# Antibody variants against a bacterial nucleotidyltransferase domain protein

The target is a bacterial polymerase beta nucleotidyltransferase domain-containing protein.

Target sequence: MTPILDLTPTQQALLMQLMQQFIPGIRVWAFGSRVKGNARPSSDLDLVVFSKPSQRSQVFALQEALEESNLPFNVDLLIWDEIPDNFKTTIQNGFIELGVNAARKR

Starting antibody Fv, with VH and VL each numbered sequentially: VH: QVQLVQSGAEVKKPGASVKVSCKASGYTSDIYAMHWVRQAPGQGLEWMGRIFVMIGEQKYAPRLQDRVTMTRDTSTSTVYMELSSLRSEDTAVYYCARKDLFNGELFYWGQGTTVTVSS VL: DVVMTQSPLSLPVTLGQPASISCKSSQSLLRRNGRTFLNWFQQRPGQSPRRLIYEASNRASGVPDRFSGSGSGTDFTLKISRVEAEDVGVYYCMQQLGGTMTFGQGTRLEIK

Predicted structure:
């Protein structure tokens, strides 16, 4: 069974809109409870971004924008190259790549 | 260079409503939250709520959620805060405030709007 | 539900001497990505507040270097290395998690 990201259609649309505005073209994975199927409405949204060091401020600006939106949960954006290797393995065992690529948005 | 300019002082009777405006000038996008903070005479700062301008969605302080309404007009870069069923304890200076999401060093406050509620 | 507690609430200081203001948060303001959402504001008499410190320790543009912020997690400090007459006013810490703002009660700084 392919994992499904546990967000409402409105929440997903907002997330994708803000990702396009702040981090266009940067790969993003969702992981954690909202991918595993055991999330509650207040569960955190856990994201990891594959950004370069020069893009770090854009990633944090996205986090601030998501927090100032009406999402009813915290959003944690991690940068792939900044997390420990054992945590990378955990993420690789359960993630969904978010469709911010141009082909998905047509 | 962003400035927040608020509407002028207001004197109201108990039971009335007040609507304060906050206009952003300078180069701005609609990707920000405008916060409203009030300060009663001799008192501290009290957060009232905010509106995320891009989508027009609000979050209000629980103490005020039954009486406060925040709206926006994106064509004029203006946000509004309306407080209804005014009481004498609503006498305060009302501020709009926002963080610059693209430059985290920058934080803007309006000049304040004095609202006096007296019989 | 974050509660911000400042001490002292009244701070008389001799001109030219240092001042220190404490702020405690009821929960950690440190995010997993290493950022800390703690701000310090100054409000001079009759003026709007202005930000002095963002992210616990970064001085905002135009703020004199005699102001510094420190701390992490739940315990934060604002220091003024040498108080000047223009520093009279009320100082607030403020957290900005979850798209809300929660202010401390304020610390009134006066020259004695």
């Amino acid at each position: 069974m392919t994992p499904i990201l546990d967000l409402t259609p409105t929440q997903q649309a907002l997330l994708m809109q803000l990702m396009q505005q702040f981090i266009p073209g940067i790969r993003v994975w969702a992981f954690g409870s909202r991918v595993k199927g055991n999330a509650r409405p207040s569960s955190d949204l856990d994201l990891v971004v594959f950004s370069k060091p020069s893009q770090r401020s854009q990633v944090f600006a996205l986090q601030e924008a998501l927090e100032e939106s009406n999402l009813p949960f915290n959003v944690d954006l991690l940068i792939w190259d900044e997390i420990p290797d054992n945590f990378k393995t955990t993420i690789q065992n359960g993630f969904i790549e978010l469709g911010v690529n141009a082909a998905r948005k047509r | 260079q962003v400035q927040l300019v608020q509407s002028g002082a207001e004197v109201k009777k108990p039971g009335a409503s007040v609507k304060v405006s906050c206009k952003a000038s300078g180069y701005t996008s609609d990707i920000y939250a405008m916060h409203w903070v009030r300060q009663a005479p001799g008192q501290g700062l009290e957060w009232m709520g905010r509106i995320f301008v891009m989508i027009g969605e609000q979050k209000y302080a629980p103490r005020l959620q039954d009486r406060v309404t925040m709206t926006r007009d994106t064509s004029t870069s203006t946000v509004y805060m309306e407080l209804s069923s005014l009481r004498s304890e609503d006498t305060a200076v009302y501020y709009c405030a926002r963080k610059d999401l693209f430059n985290g060093e920058l934080f803007y406050w309006g000049q304040g709007t004095t609202v006096t509620v007296s019989s | 539900d974050v509660v911000m507690t400042q001490s002292p609430l009244s701070l008389p200081v001799t001109l030219g001497q240092p001042a220190s203001i404490s702020c405690k948060s009821s929960q950690s303001l440190l995010r997993r990505n290493g950022r800390t959402f703690l701000n310090w504001f100054q409000q001079r008499p009759g003026q709007s507040p202005r930000r002095l410190i963002y992210e616990a320790s970064n001085r905002a543009s135009g703020v004199p270097d005699r102001f510094s912020g420190s701390g992490s997690g739940t315990d934060f400090t604002l220091k003024i290395s040498r108080v000047e007459a223009e520093d009279v006013g009320v100082y607030y810490c403020m957290q900005q998690l979850g798209g809300t703002m929660t202010f401390g009660q304020g610390t009134r700084l006066e020259i004695k």

Every structure and binding outcome here comes from computation, not experiment.

## Trial 1: VH 52

F to S at VH position 52 ranks worse than the starting design, which remains the current lead. The phenylalanine rests against target E68 and S69, while the serine variant cannot be placed reliably. Serine may be too small to cover this surface.

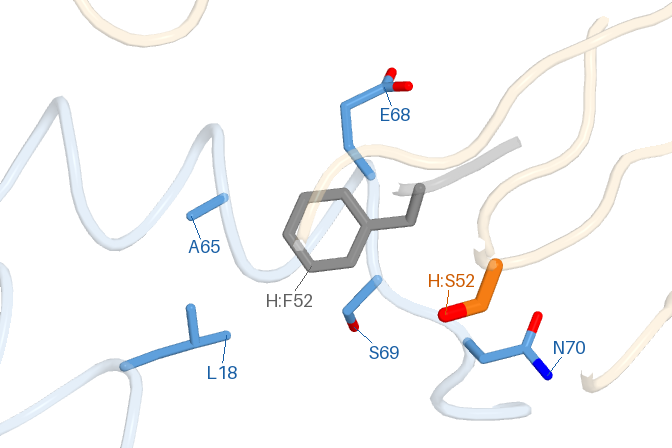
VH F to S at position 52, with the old side chain gray, the new one orange, and target L18, A65, E68, S69 and N70 blue. These views use one predicted model apiece and draw its polar contacts as dashes; the discussion ignores those that don't recur across predictions.

## Trial 2: VH 101

L to K at VH position 101 is predicted to be harmful and is dropped. Leucine lies against helical target residues E64 and A65, whereas lysine yields no dependable model. A nearby glutamate is apparently not enough to make a positive charge welcome.

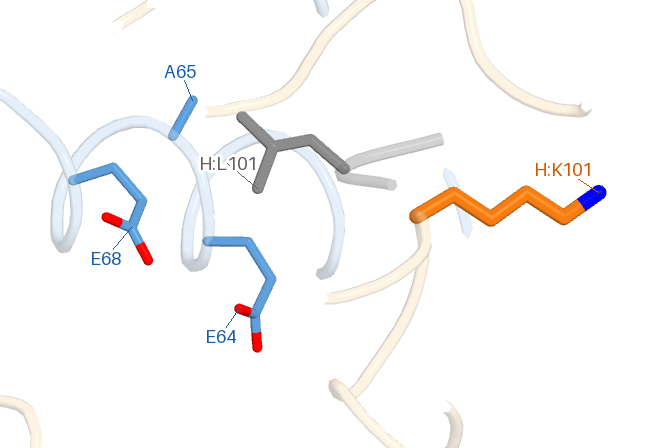
VH L to K at position 101, beside target E64, A65 and E68.

## Trial 3: VL 33

N to Q at VL position 33 is predicted to be harmless, but is not adopted. Asparagine hydrogen-bonds to target Q63; the longer glutamine only grazes it and target V75, D76 and L77. That bond appears dispensable.

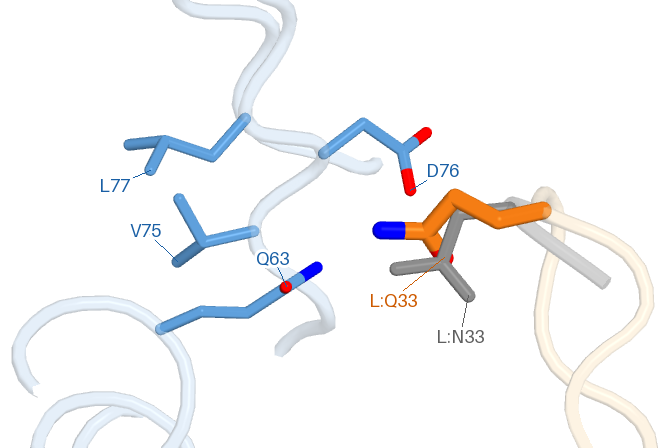
VL N to Q at position 33, with the old binder overlaid on the new pose, near target Q63 and D76.

## Trial 4: VH 102

F to Y at VH position 102 ranks better and becomes the current lead. Tyrosine keeps phenylalanine's contact with target F22 and adds target S57 and A61, while VH L101 also reaches F22. This broader packing may outweigh contacts lost by VH A33 and M54.

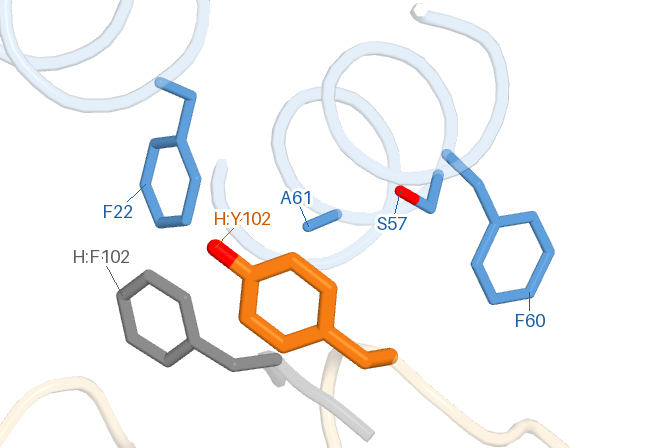
VH F to Y at position 102, beside target F22, S57 and A61.

## Trial 5: VH 101

L to N at VH position 101 gives a poorer predicted binder, so leucine stays. It fits against target F22, A61, E64 and A65, whereas asparagine only brushes A61 and E64. Like the lysine result, this suggests a preference for a nonpolar side chain.

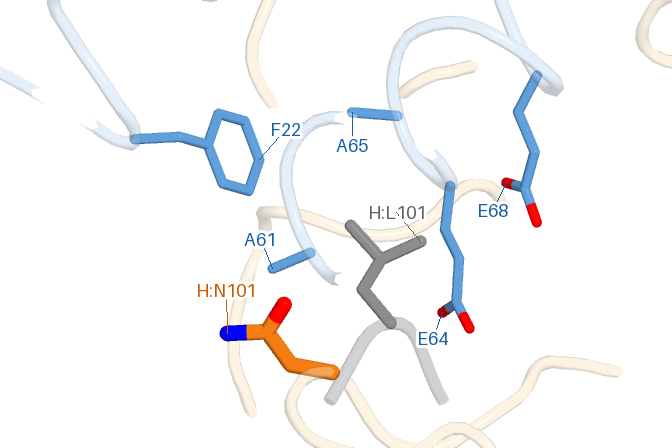
VH L to N at position 101, among target F22, A61, E64 and A65.

## Trial 6: VH 31 and 99

I to T at VH position 31, with K to I at VH position 99, ranks far worse and is discarded. In the current lead, VH I31 touches target Q21 and F22, and VH K99 forms salt bridges with target E64 and E68. The variant has no trustworthy pose. Lost charge pairing is a plausible cause, but neither substitution is isolated.

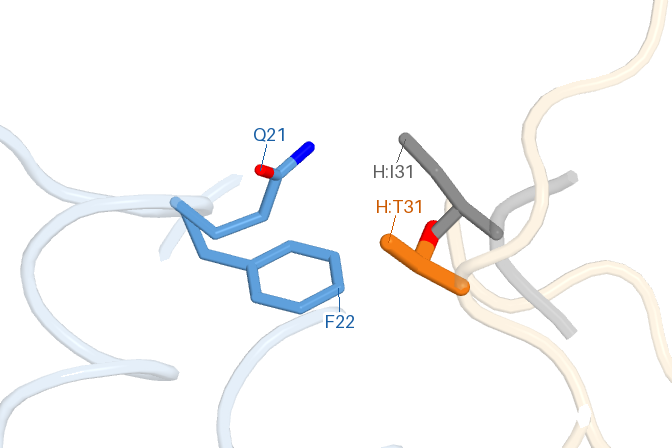
VH I to T at position 31, beside target Q21 and F22.

## Trial 7: VH 56

G to D at VH position 56 is predicted to be helpful and joins the current lead. Neither residue contacts the target consistently, so local contacts do not explain the gain. Elsewhere, VL R32 gains a salt bridge to target D76, the VL G98 backbone bonds to target E67, and VL E55 no longer lies close to the like-charged target E64.

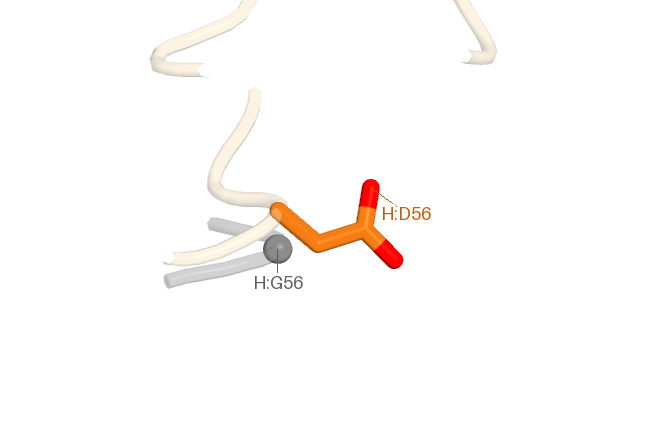
VH G to D at position 56, with no target residue near enough to draw.

## Trial 8: VH 33 and 101

A to N at VH position 33, with L to Y at VH position 101, ranks worse, and neither is kept. Alanine's packing against target E68 gives way to a hydrogen bond from asparagine. Tyrosine retains leucine's contacts with target F22 and E64 and also bonds to E68, but VH H35 loses its own bond there. The new donors may displace a better arrangement.

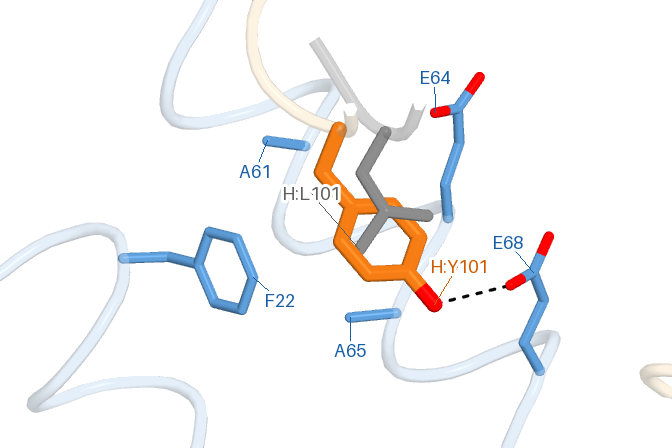
VH L to Y at position 101, beside target F22, E64, A65 and E68.

## Trial 9: VH 104

G to I at VH position 104 makes a better predicted binder, now the current lead. Glycine scarcely reaches target F60, whereas isoleucine sits against target E64, perhaps filling spare space. VH R50 also gains a salt bridge to target E68.

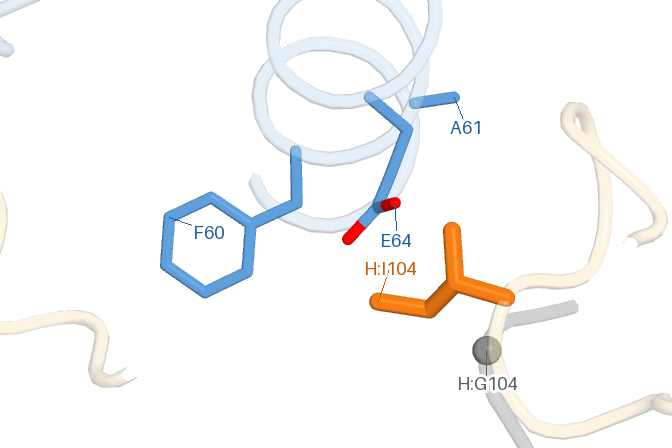
VH G to I at position 104, with the old binder overlaid on the new pose, near target F60 and E64.

## Trial 10: VH 54

M to V at VH position 54 ranks about the same, and methionine is retained. Both side chains meet target Q21, suggesting that a shorter, branched hydrophobic residue serves equally well.

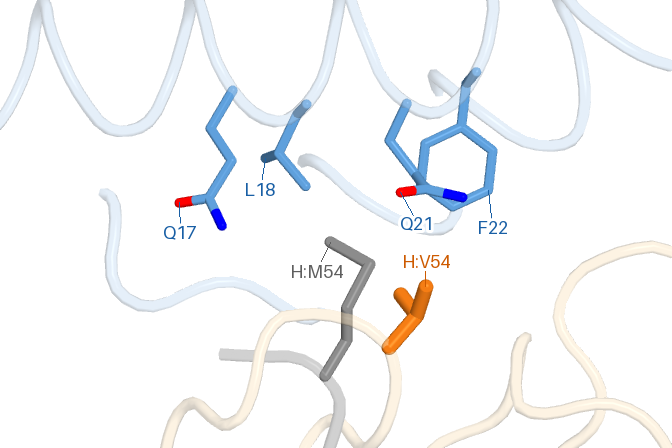
VH M to V at position 54, near target Q17, L18, Q21 and F22.

## Trial 11: VH 33 and 57

A to K at VH position 33, with E to N at VH position 57, is predicted to be very harmful and is rejected. Alanine lies against target E68, and glutamate against target S69 and N70, bonding to the latter's backbone. The variant cannot be modelled with confidence. Crowding by lysine or asparagine's shorter reach could be responsible.

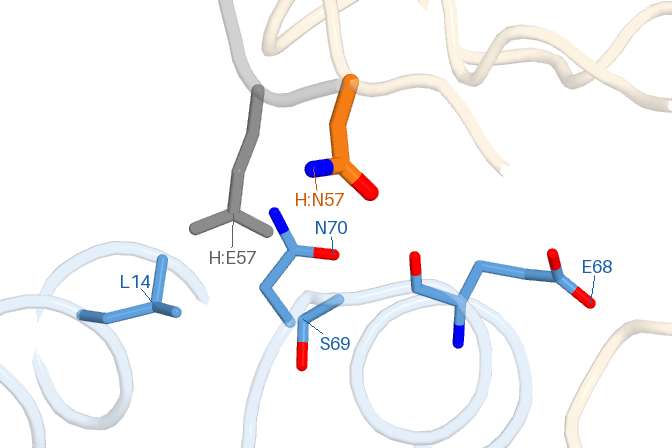
VH E to N at position 57, near target L14, S69 and N70.

## Trial 12: VH 52

F to L at VH position 52 ranks far worse, leaving the current lead unchanged. The ring spans target L18, A65 and E68, while leucine meets only target S69. VH A33 and R50 also lose interactions with target E68, so the disturbance seems to spread.

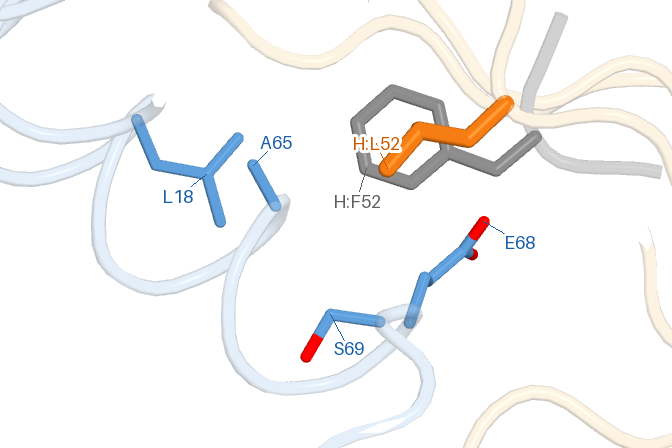
VH F to L at position 52, beside target L18, A65, E68 and S69.

## Trial 13: VL 35

R to K at VL position 35 yields a poorer predicted binder, so arginine stays. It hydrogen-bonds to target Q63 and the F60 backbone and pairs with target E64; lysine merely skims F60. With charge conserved, the loss probably reflects the reach and multiple donors of the guanidinium group.

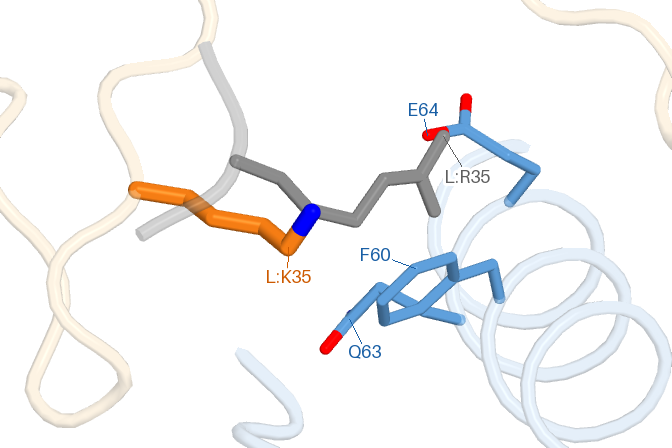
VL R to K at position 35, beside target F60, Q63 and E64.

## Trial 14: VH 59

K to T at VH position 59 is predicted to be strongly harmful and is dropped. Lysine only lightly touches target S69 and N70, and threonine adds a hydrogen bond to N70. However, VH R50 and K99 both lose salt bridges to target E68, which may cost more than the bond provides.

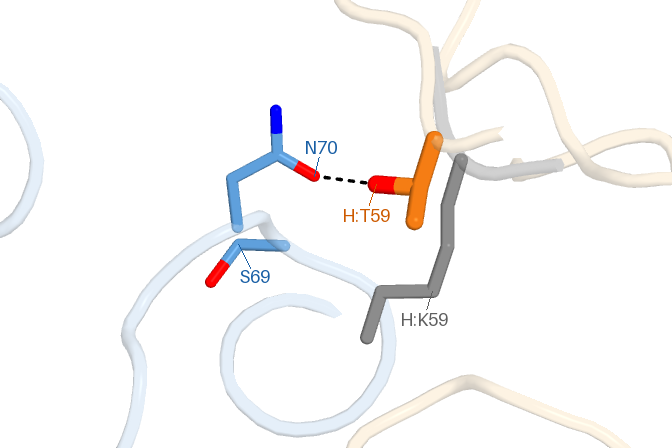
VH K to T at position 59, beside target S69 and N70.

## Trial 15: VH 31 and 52

I to A at VH position 31, with F to L at VH position 52, ranks better, and both enter the current lead. Alanine largely gives up isoleucine's contact with target F22. Leucine meets target E68 and S69, where the ring covered L18, A65 and E68. Meanwhile, VH M54 reaches target F22, and VH I55 reaches target Q17 and L18.

Since the same leucine alone ranks far worse, its effect depends on VH position 31. The smaller alanine may allow the neighbouring loop to resettle.

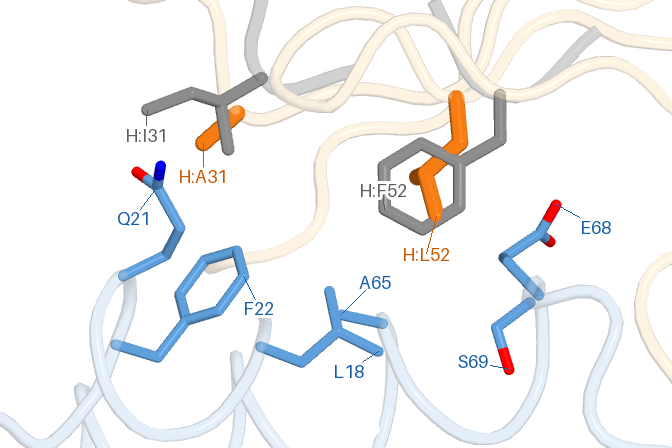
VH I to A at position 31 and F to L at position 52, near target F22, E68 and S69.

## Trial 16: VH 102

Y to R at VH position 102 makes a much poorer predicted binder, so tyrosine remains. Arginine keeps the contact with target F22 but loses those with target S57 and A61. This uncharged patch seems better suited to an aromatic ring than to a flexible cation.

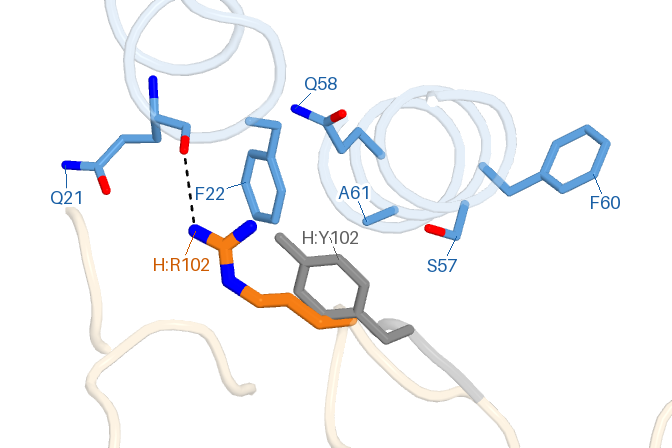
VH Y to R at position 102, beside target F22, S57 and A61.

## Trial 17: VH 50

R to G at VH position 50 ranks about level with the current lead and is not adopted. Arginine forms a salt bridge with target E68 and hydrogen-bonds to its backbone and to target N70, while glycine makes no lasting contact. The contacts do not explain this tolerance.

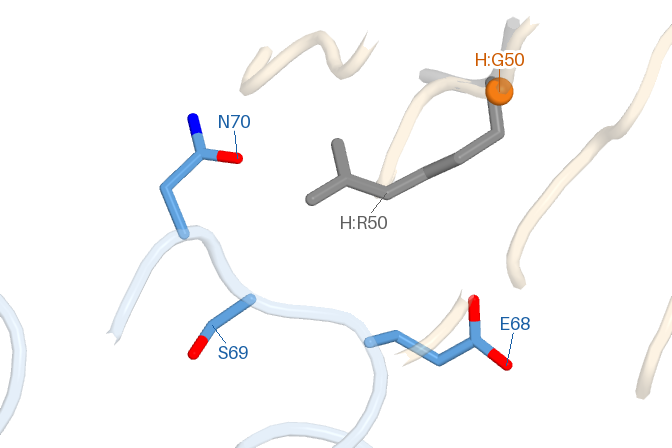
VH R to G at position 50, near target E68, S69 and N70.

## The best design

The design from trial 15 ranks best overall and far better than the start, with a confidently predicted interface. It carries VH A31, L52, D56, Y102 and I104, with VL unchanged.

Final sequence: VH: QVQLVQSGAEVKKPGASVKVSCKASGYTSDAYAMHWVRQAPGQGLEWMGRILVMIDEQKYAPRLQDRVTMTRDTSTSTVYMELSSLRSEDTAVYYCARKDLYNIELFYWGQGTTVTVSS VL: DVVMTQSPLSLPVTLGQPASISCKSSQSLLRRNGRTFLNWFQQRPGQSPRRLIYEASNRASGVPDRFSGSGSGTDFTLKISRVEAEDVGVYYCMQQLGGTMTFGQGTRLEIK

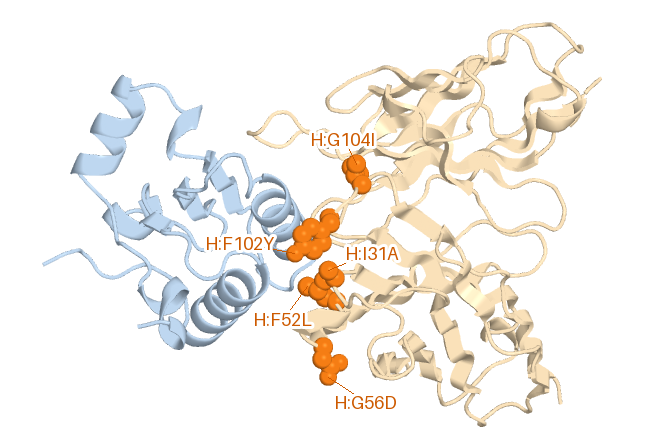
The final complex, with the target pale blue, the binder pale orange and the substituted side chains as orange spheres.

## What this target wants from a binder

The predictions favor nonpolar packing around target F22 and the helical stretch from F60 to A65: leucine at VH 101, tyrosine at VH 102 and isoleucine at VH 104. They also favor aspartate at VH 56, apparently indirectly, and leucine at VH 52 when alanine occupies VH 31.

In the models, cations and hydrogen-bond donors meet the target's acidic residues. VL R35, preferred over lysine, pairs with target E64. VH K99 bridges target E64 and E68, VH H35 bonds to target E68, VL R31 pairs with target E67, and VL R32 engages target D44, D46 and D76, although none of these four binder residues is varied alone.

The predictions argue against lysine or asparagine at VH 101, arginine at VH 102, serine at VH 52 and threonine at VH 59. They also caution against adding hydrogen bonds at the expense of the existing network around target E68.